Reading an antibody interface on an AsnC/Lrp ligand-binding domain, one round at a time

Target, a transcription regulator AsnC/Lrp ligand binding domain-containing protein from Chloroflexota: MKAHVLVKTQKMETANVVEVMRRVKGVVVADLTFGSYDAIAIVEAEDLNAPGRAIIREIRTLSGILDTITCLAVGATTPAGSR
Starting antibody Fv, heavy and light variable domains: VH: EVKLVESGGGLVQPGGSLRLSCATSGFTFSYYYMAWVRQPPGKALEWLAFIKNKFYDETTDYSASVKGRFTISRDNSQSILYLQMNTLRAEDSATYYCARSVGPFGTMDYWGQGTLVTVSA VL: QVLMTQTPLSLPVSLGDQASISCRSSQSLRFSNYINDLEWYLQKPGQSPKLLIYKASNRDSGVPDRFSGSGSGTDFTLKISRVEAEDLGVYYCFQTLHPPYTFGGGTKLEIK

Computed backbone of the complex, before any changes:
């Protein structure tokens, strides 16, 4: 199970927020972004119920975060014979 | 269910080479950092190397004890981690573990069973 | 390279005892005011290591609450409030702030 978490940060906090997100167990990617959001995290967990929601909640409560949007990645399989 | 299975250990003479494999399943292999850790018989664990995930360009880092002699690599299409060990020495004799590492900070949450490497004349 | 020193090397206990294991680092493991890059692993006899604690005090999923980690900077402690037979083995601390990452020498928890 994976989710993309788009993050808005307080001014001047983005680099620190990224490093703190990288230390959340279950976060496999955290990076700065340019655009409507300041950072992104990619979260992987066994499922979206208790384990996945706990990880996303931990991110949302980090110091320096103003807002988050969570986009759930549903499993897309490559059709048979596709390259 | 996450599984990691090491293979390729055995008896080798000093100066020789071995390649270890770690077959993985039950997770999206390319999303994770992977690590090798060894343990000489009756001694402490020693971290050897990690390789980053595909998002961080699969770059690598090594302990001083193996840098220049060992190479960590990965095949994301087959979900296999490798350790190429060259110029082997008696002090490289150990059980070698592969581990899944969550992100850049070395939290190794799943480990294989280990494979034994013995370097002796 | 960061030196990790564990004490004691061997800790004999009776079942039901409280146990305390110390880990000291030669450099600070503090990343921020509340985050220390220190982990604890248990290797039971004949088994691979298993993660117990990360960020000094966070229990991994499925780890009983009788395990607690504490400390900051250079001094860290793992406590077991009531030792059970399944807790026996070798405990390792591990630092992840300063590459190359390094383990402590281990503490063997064994029955008196």
């Amino acid at each position: 199970m994976k989710a993309h978490v788009l993050v808005k940060t307080q001014k001047m906090e983005t680099a620190n927020v990224v490093e703190v997100m990288r230390r959340v167990k279950g976060v496999v990617v955290a990076d700065l972004t340019f655009g409507s959001y300041d950072a992104i995290a990619i979260v992987e967990a066994e499922d979206l119920n208790a384990p996945g929601r706990a990880i996303i909640r931990e991110i949302r409560t980090l110091s320096g975060i103003l807002d988050t949007i969570t986009c759930l990645a549903v499993g897309a399989t490559t059709p048979a014979g596709s390259r | 269910e996450v599984k990691l299975v090491e293979s390729g250990g055995g008896l080798v003479q000093p100066g020789g080479s071995l390649r270890l494999s770690c077959a993985t399943s039950g997770f999206t292999f390319s999303y994770y950092y992977m690590a090798w850790v060894r343990q000489p018989p009756g001694k402490a664990l020693e971290w050897l190397a990690f390789i980053k995930n595909k998002f961080y360009d699969e770059t690598t880092d090594y302990s001083a004890s193996v840098k220049g002699r060992f190479t960590i690599s990965r095949d994301n299409s087959q979900s296999i981690l490798y350790l190429q060990m060259n110029t082997l020495r008696a002090e490289d004799s150990a059980t070698y573990y592969c581990a899944r590492s969550v992100g850049p900070f070395g939290t190794m949450d799943y480990w294989g069973q280990g494979t034994l490497v013995t370097v002796s004349a | 390279q960061v030196l990790m020193t564990q004490t004691p090397l061997s800790l004999p206990v009776s079942l039901g005892d409280q146990a305390s294991i110390s880990c000291r680092s030669s450099q600070s493991l503090r990343f921020s005011n509340y985050i220390n890059d220190l982990e604890w692993y248990l290797q039971k006899p004949g088994q691979s290591p298993k993660l117990l604690i990360y960020k000094a005090s966070n229990r991994d999923s499925g780890v009983p609450d009788r395990f607690s980690g504490s400390g900051s900077g250079t001094d860290f402690t793992l406590k077991i409030s009531r030792v059970e037979a399944e807790d026996l083995g070798v405990y390792y601390c591990f630092q992840t702030l300063h590459p190359p990452y390094t383990f402590g020498g281990g503490t063997k928890l064994e029955i008196k």

Every structure and every outcome here is computed by a structure prediction model; nothing has been measured in an assay. Residues are numbered sequentially along each chain as shown.

The site on the target combines a helix face (Glu19, Val20, Arg22, Arg23), the loop after it (Val24 to Val27) and strand residues (Lys2, Val28 to Asp31, Glu44), with Glu58 on another helix at the edge. It is a greasy strip bordered by charges. In the starting model, heavy CDR-H1 and CDR-H2 cover the strands, heavy CDR-H3 lies over the loop and Arg22 and Arg23, and the light chain holds the helix and Lys25. Each round changes a few residues of the best design so far, and a change is kept only if the predicted ranking improves.

What happens when heavy F105T and D109K, both in CDR-H3, join light F31E in CDR-L1? The set is predicted to be strongly deleterious, and the starting design stays. Heavy Phe105 packs on target Arg22 and Arg23, light Phe31 packs on target Glu19 and Arg23, and heavy Asp109 forms a salt bridge with target Lys25. The model finds no confident placement for the new trio. One likely contributor is D109K, which sets a positive charge against a positive target lysine.

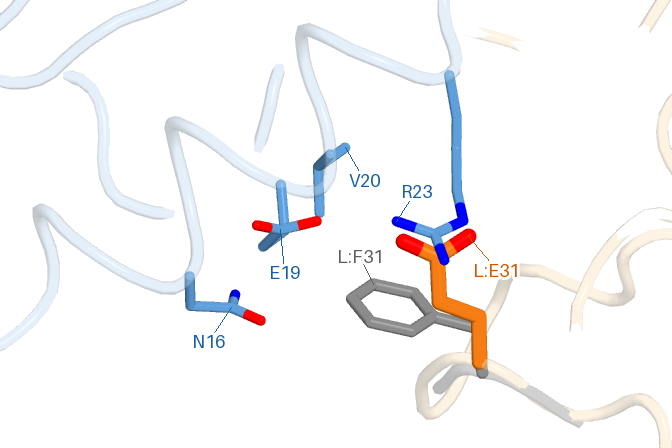
Light F31E laid onto the earlier design's pose, with target Asn16, Glu19, Val20 and Arg23; the old side chain is gray, the new one orange and the target blue. In every panel, a dashed line is a polar contact in that particular model; the text counts only contacts that most of the models share.

Does the antibody tolerate heavy Y31V and Y32F in CDR-H1, heavy V102L in CDR-H3 and light F31R together? Predicted affinity falls sharply, so the best design so far is unchanged. Heavy Tyr31 packs on target Lys2, Val28 and Ile42. Heavy Tyr32 packs on target Val28 and Glu44 and hydrogen-bonds to Glu44, while heavy Val102 touches target Lys25 and Gly26. None of these contacts can be read with confidence afterwards. Phe32 has no hydroxyl to keep the bond to Glu44, which may be part of the loss.

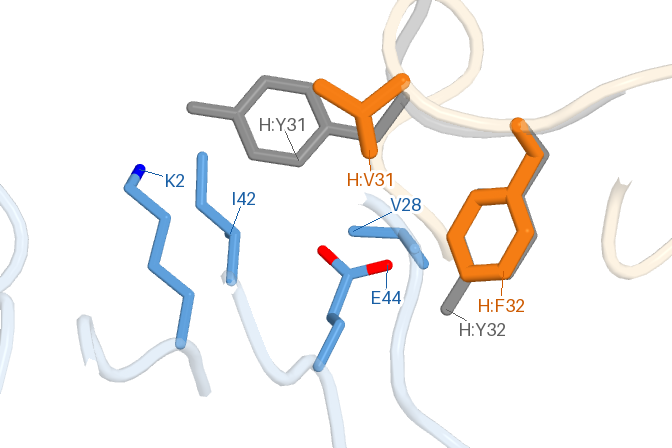
Heavy Y31V and Y32F laid onto the earlier design's pose, with target Lys2, Val28, Ile42 and Glu44.

Can CDR-L2 of the light chain take K55R and D60L? There is a large predicted loss, and neither mutation is kept. Light Lys55 hydrogen-bonds to the backbone of target Arg23 and pairs with target Glu58; light Asp60 pairs with target Lys25. The mutant has no reliable pose. Arg55 keeps the positive charge, but Leu60 cannot form a salt bridge, so the lost charge at 60 is a plausible factor, though the two are not tested apart.

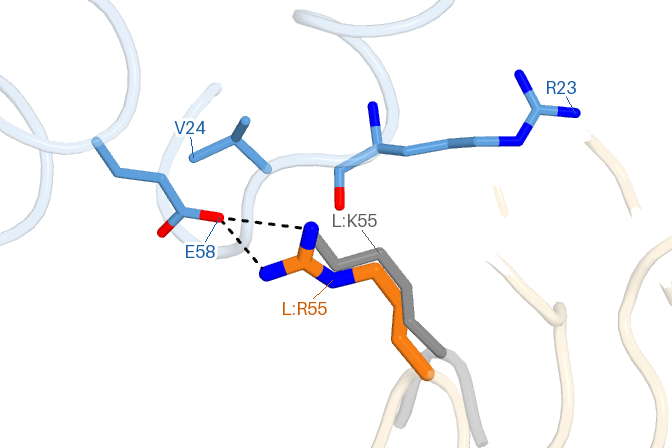
Light K55R, with target Arg23, Val24 and Glu58.

What if light F31L in CDR-L1 is paired with light Y54R, a framework position beside CDR-L2? This one is predicted to be neutral, and the best design so far is retained. Leu31 still packs on target Glu19 and Arg23, and Arg54 still packs on target Lys25. Small shifts appear in the heavy chain: Pro104 gains target Val28, while Tyr31, Val102 and Thr107 each lose a contact. Leucine is smaller than phenylalanine but also nonpolar, which probably explains why the contacts at 31 survive.

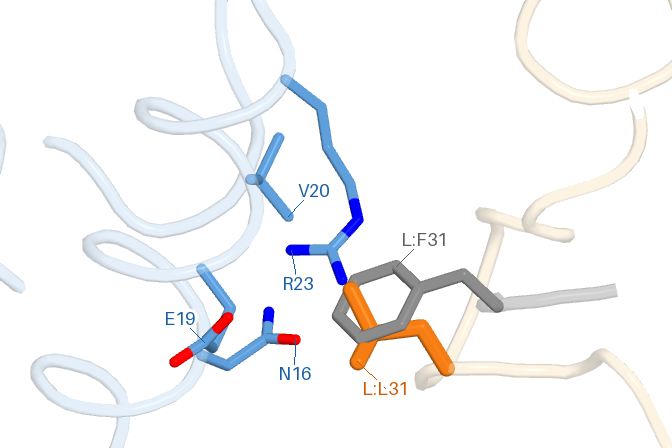
Light F31L, with target Asn16, Glu19, Val20 and Arg23.

And heavy D109L with light F31K? Predicted affinity is far lower, and the design goes back to what it was. Heavy Asp109 loses the charge that pairs with target Lys25, and light Phe31 gives way to a positive side chain at a spot that touches target Arg23. The model no longer offers a trustworthy interface. Lost attraction at one position and added repulsion at the other would both fit, but the round cannot separate them.

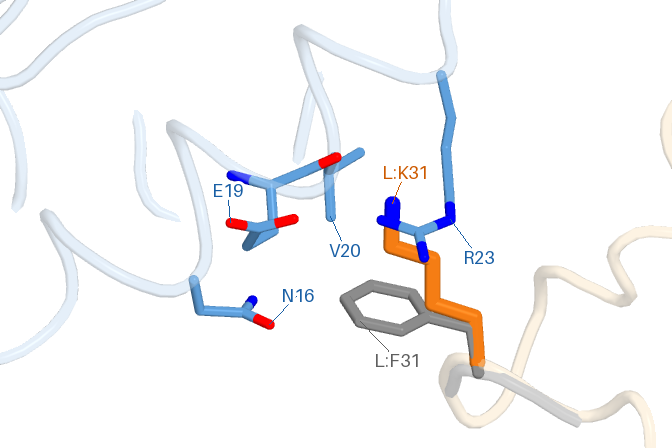
Light F31K laid onto the earlier design's pose, with target Asn16, Glu19, Val20 and Arg23.

Would gentler swaps fare differently: heavy F105I and D109N with light F31Y and D60N? They are predicted to be strongly deleterious as a set, and none is carried forward. Both aspartates pair with target Lys25 in the best design so far, and asparagine, though similar in size, is uncharged. Losing both negative charges is a reasonable suspect. Phe105 and Phe31 change too, so their share of the loss is unknown, and the new contacts are not confidently modelled.

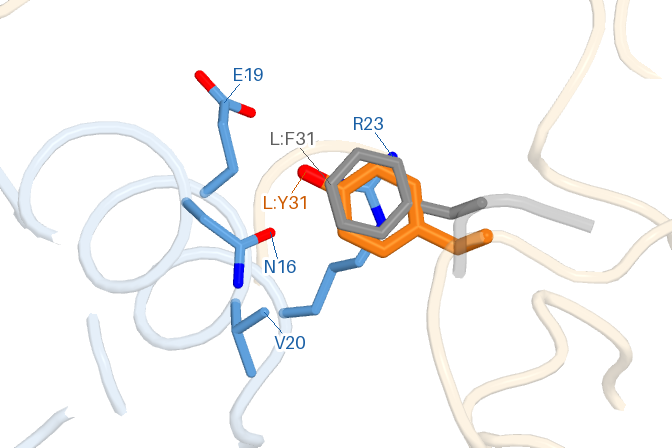
Light F31Y, with target Asn16, Glu19, Val20 and Arg23.

How about heavy F55I in CDR-H2 with light I35D in CDR-L1? The prediction is a large loss, and the best design so far stands. Heavy Phe55 packs on target Val29 and Ile42, and light Ile35 packs on target Val20. The model cannot settle the mutant against the target. I35D puts a charge where a nonpolar side chain met a valine, a poor match that may account for much of the damage.

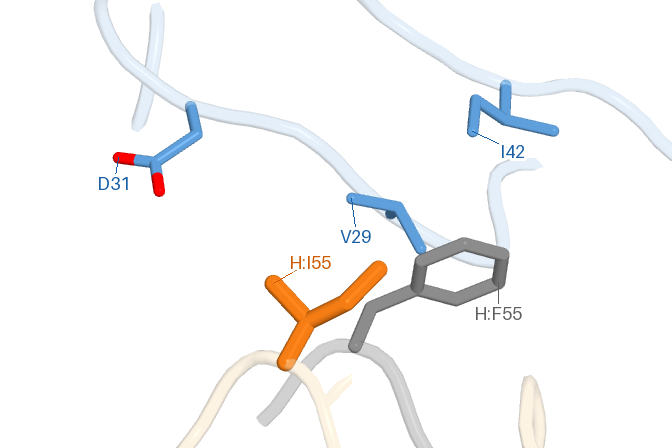
Heavy F55I, with target Val29, Asp31 and Ile42.

What do two phenylalanines do in the heavy chain, Y31F in CDR-H1 and N53F in CDR-H2? Predicted affinity drops by a wide margin, and both are discarded. The side chain of heavy Asn53 hydrogen-bonds to the backbone of target Val28. Phenylalanine cannot replace that bond and is much bulkier, which is the likelier source of trouble, since Y31F removes only a hydroxyl. Still, no pose is confident enough to show it directly.

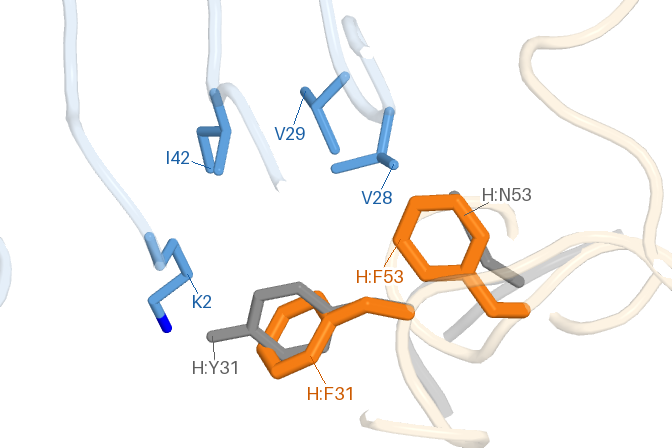
Heavy Y31F and N53F, with target Lys2, Val28, Val29 and Ile42.

What follows from V102A and P104I, both in heavy CDR-H3? The pair is predicted to be beneficial and becomes the best design so far. Val102 packed on target Lys25 and Gly26; Ala102 keeps Lys25 and its backbone now hydrogen-bonds to the backbone of Gly26. Pro104 packed only on target Arg22, whereas Ile104 also reaches Val28, Val29 and Ala30, with a backbone-to-backbone bond to Val27. Heavy Tyr31 and Thr107 each give up a contact. The wider nonpolar packing at 104 plausibly drives the gain, but the two mutations arrive together.

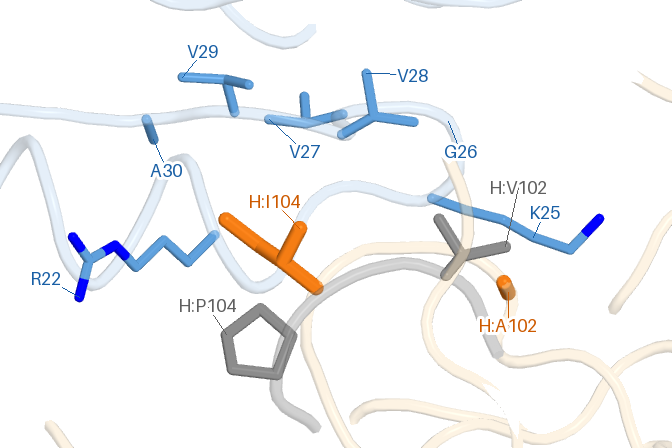
Heavy P104I and V102A, with target Arg22, Lys25, Gly26, Val27, Val28, Val29 and Ala30.

Can three heavy-chain tyrosines be replaced at once, by Y31F and Y32K in CDR-H1 and Y56M in CDR-H2? A large predicted loss follows, so the tyrosines stay. Here the pose can be read. Phe31 still packs on target Lys2 and Val28 but loses its hydrogen bond to Lys2. Lys32 exchanges packing and a hydrogen bond for a salt bridge with target Glu44. Tyr56 had packed on target Val29 and Asp31 and bonded to Asp31 and the backbone of Ala30; Met56 makes only a faint contact with Arg22. That is the most complete loss of the three, and perhaps the costliest.

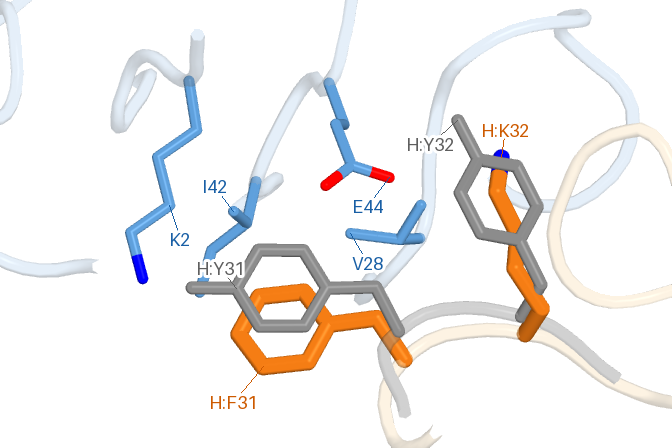
Heavy Y31F and Y32K, with target Lys2, Val28, Ile42 and Glu44.

Does heavy CDR-H3 accept A102L, I104F and D109Y alongside light D37S in CDR-L1? Predicted affinity is much lower, and the best design so far does not move. Two salt bridges are put at risk: heavy Asp109 with target Lys25, and light Asp37 with target Arg23. Neither tyrosine nor serine carries a charge to restore them, a likely part of the loss. The larger side chains at 102 and 104 may also fit badly, but the mutant's pose is too uncertain to tell.

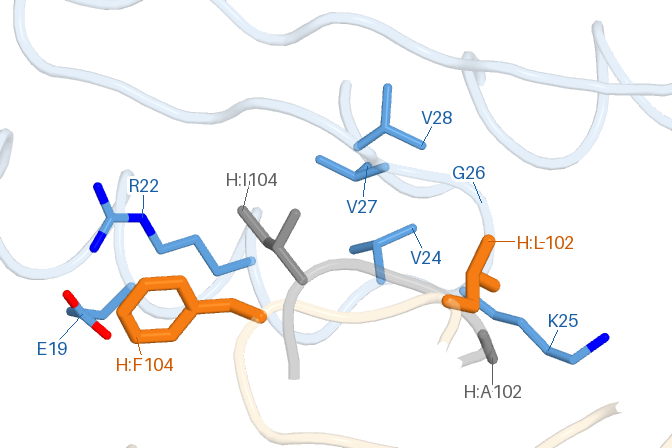
Heavy I104F and A102L laid onto the earlier design's pose, with target Glu19, Arg22, Val24, Lys25, Gly26, Val27 and Val28.

What about heavy Y56F and A102V with light Y54M? The combination is predicted to be severely deleterious and is dropped. Y56F removes one hydroxyl from a residue that hydrogen-bonds to target Asp31 and to the backbone of Ala30, so those bonds are probably lost. A102V restores the starting residue, and light Tyr54 packs on target Lys25. With no dependable pose for the mutant, the blame cannot be divided.

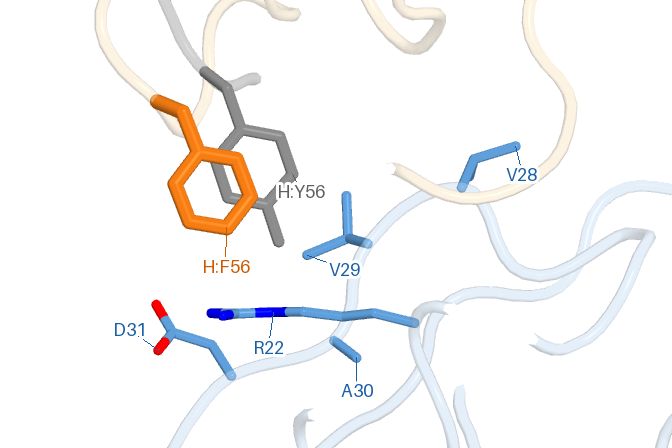
Heavy Y56F, with target Arg22, Val28, Val29, Ala30 and Asp31.

Now heavy Y31E and F105T with light F31Q and D37Y: what is the effect? Again a steep predicted fall, and nothing is adopted. Heavy Phe105 and light Phe31 both pack on target Arg23, and light Asp37 forms a salt bridge with it. This set replaces all three, so weakened contact around Arg23 is a fair inference. Glu31 could in principle pair with target Lys2, but the model shows no settled interface in which to check.

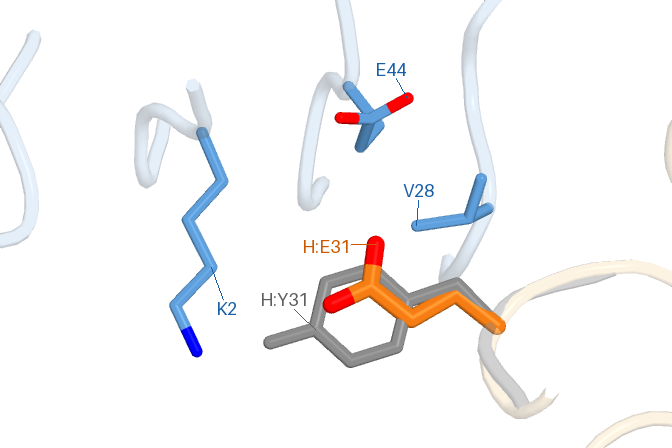
Heavy Y31E laid onto the earlier design's pose, with target Lys2, Val28 and Glu44.

What if the heavy chain takes Y31D in CDR-H1 with I104L and F105Y in CDR-H3? Predicted affinity rises, and this triple becomes the best design so far. Asp31 forms a salt bridge with target Lys2, though it also sits near the like-charged Glu44. Leu104 keeps Arg22, Val28 and Val29, loses Ala30, and moves its backbone bond from Val27 to Arg22. Tyr105 packs on Glu19, Arg22 and Arg23 and hydrogen-bonds to Glu19, where Phe105 packed on Arg23 alone. The new polar contacts at 31 and 105 probably help, but no mutation is isolated.

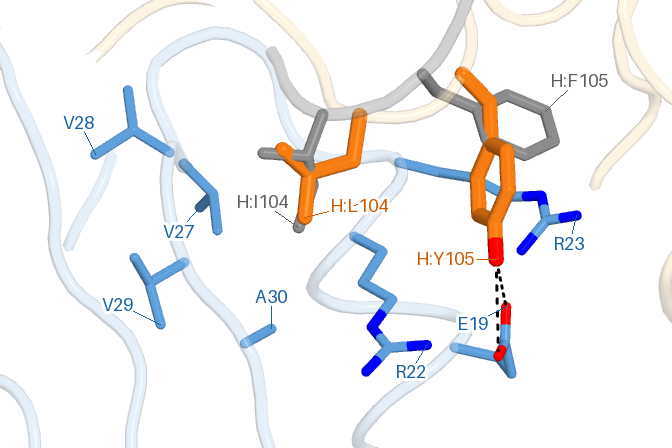
Heavy I104L and F105Y, with target Glu19, Arg22, Arg23, Val27, Val28, Val29 and Ala30.

Can those positions be pushed further with heavy D31I, Y32H and Y105W? The set is predicted to be deleterious, a plain loss rather than a collapse, and the previous triple is kept. Ile31 packs on target Val28 and Glu44 but cannot hold the salt bridge with Lys2. His32 has no lasting contact, where Tyr32 packed on Val28 and Glu44. Trp105 keeps only Arg23, losing Arg22, Glu19 and the hydrogen bond. The loss of contact at all three positions fits the lower prediction.

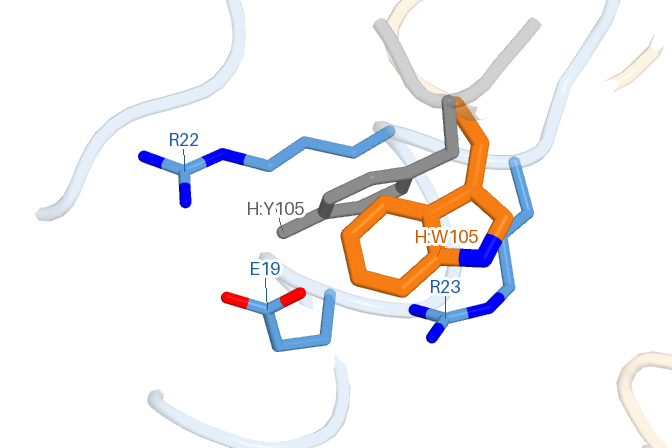
Heavy Y105W, with target Glu19, Arg22 and Arg23.

How does heavy L104Y do with light F31N and K55H? It brings a large predicted loss, and the best design so far remains. Heavy Leu104 packs on target Arg22, Val28 and Val29, light Phe31 on Glu19 and Arg23, and light Lys55 pairs with Glu58. The mutant has no confident pose. Polar Asn31 is a weak substitute for a nonpolar ring, and bulkier Tyr104 may not fit the strip, but either reading is tentative.

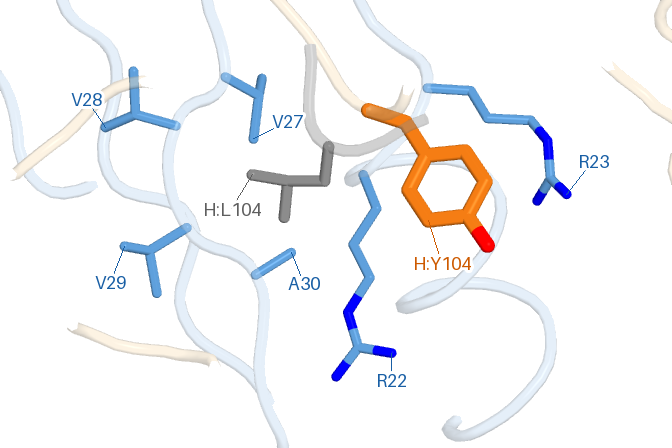
Heavy L104Y, with target Arg22, Arg23, Val27, Val28, Val29 and Ala30.

What do heavy T28S, F55Y and G103D do with light N58Y in CDR-L2? Together they are predicted to be beneficial, and they become the best design so far. Ser28 packs on target Glu44, which Thr28 only grazed. Tyr55 gains a hydrogen bond to Lys2 and keeps Val29, giving up Ile42. Asp103 packs on Arg23, an opposite charge, where Gly103 made little contact. Heavy Asp31 now packs on Val28 instead of Glu44, and Thr107 loses Lys25. Light Tyr58, like Asn58, has no steady contact, so the contacts offer no reason to credit it.

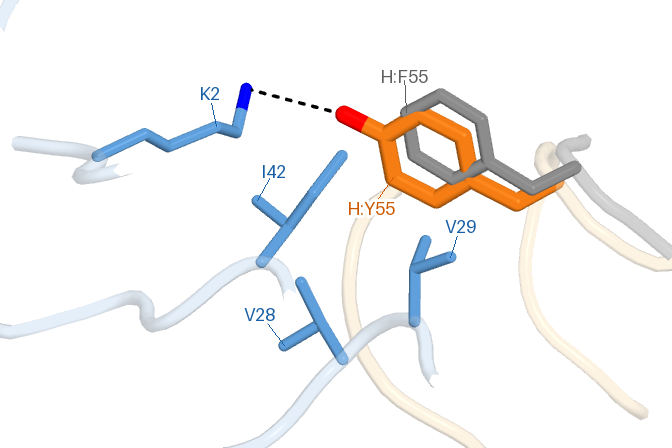
Heavy F55Y, with target Lys2, Val28, Val29 and Ile42.

This last design is the overall best, with a confident modelled interface and a predicted affinity far higher than the start's.
Final design: VH: EVKLVESGGGLVQPGGSLRLSCATSGFSFSDYYMAWVRQPPGKALEWLAFIKNKYYDETTDYSASVKGRFTISRDNSQSILYLQMNTLRAEDSATYYCARSADLYGTMDYWGQGTLVTVSA VL: QVLMTQTPLSLPVSLGDQASISCRSSQSLRFSNYINDLEWYLQKPGQSPKLLIYKASYRDSGVPDRFSGSGSGTDFTLKISRVEAEDLGVYYCFQTLHPPYTFGGGTKLEIK

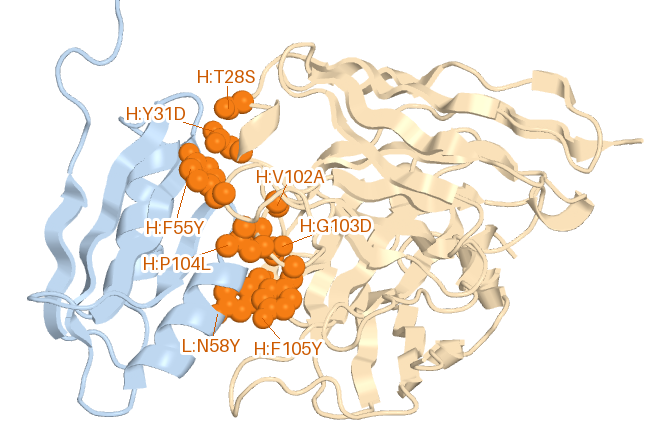
The whole final complex, target pale blue and binder pale orange, with the side chains that differ from the start as orange spheres.

What does this target want from a binder? Along the strands, the predictions favor a heavy chain rich in polar aromatics. Tyr56 and Tyr32 suffer in every set that changes them, and Tyr55 adds a bond to Lys2. Asn53 appears worth keeping for its bond to the Val28 backbone. At heavy 31, aspartate paired with Lys2 does best, yet glutamate sits in a failing set, so negative charge alone is no guarantee.

In heavy CDR-H3, the predictions favor small Ala102 and a mid-sized nonpolar residue at 104, isoleucine or leucine; the sets with phenylalanine or tyrosine there fail. Tyrosine at 105 looks better placed than threonine, isoleucine or tryptophan.

The basic residues Arg23 and Lys25 call for acids: light Asp37 for Arg23, and heavy Asp109 and light Asp60 for Lys25. Every set that removes one of these is predicted to lose heavily. Light Lys55 answers Glu58, and even arginine there belongs to a losing pair. On the helix, light Ile35 meets Val20, and light 31 favors phenylalanine, with leucine tolerated. Light 54 is less clear: arginine is neutral there, while methionine appears in a losing set.

What to avoid, then, is a charge against Val20, a positive charge facing Lys25 at heavy 109, and bulk at heavy 53. Because most mutations were tried in groups, these are patterns the predictions favor, not proven effects of single residues.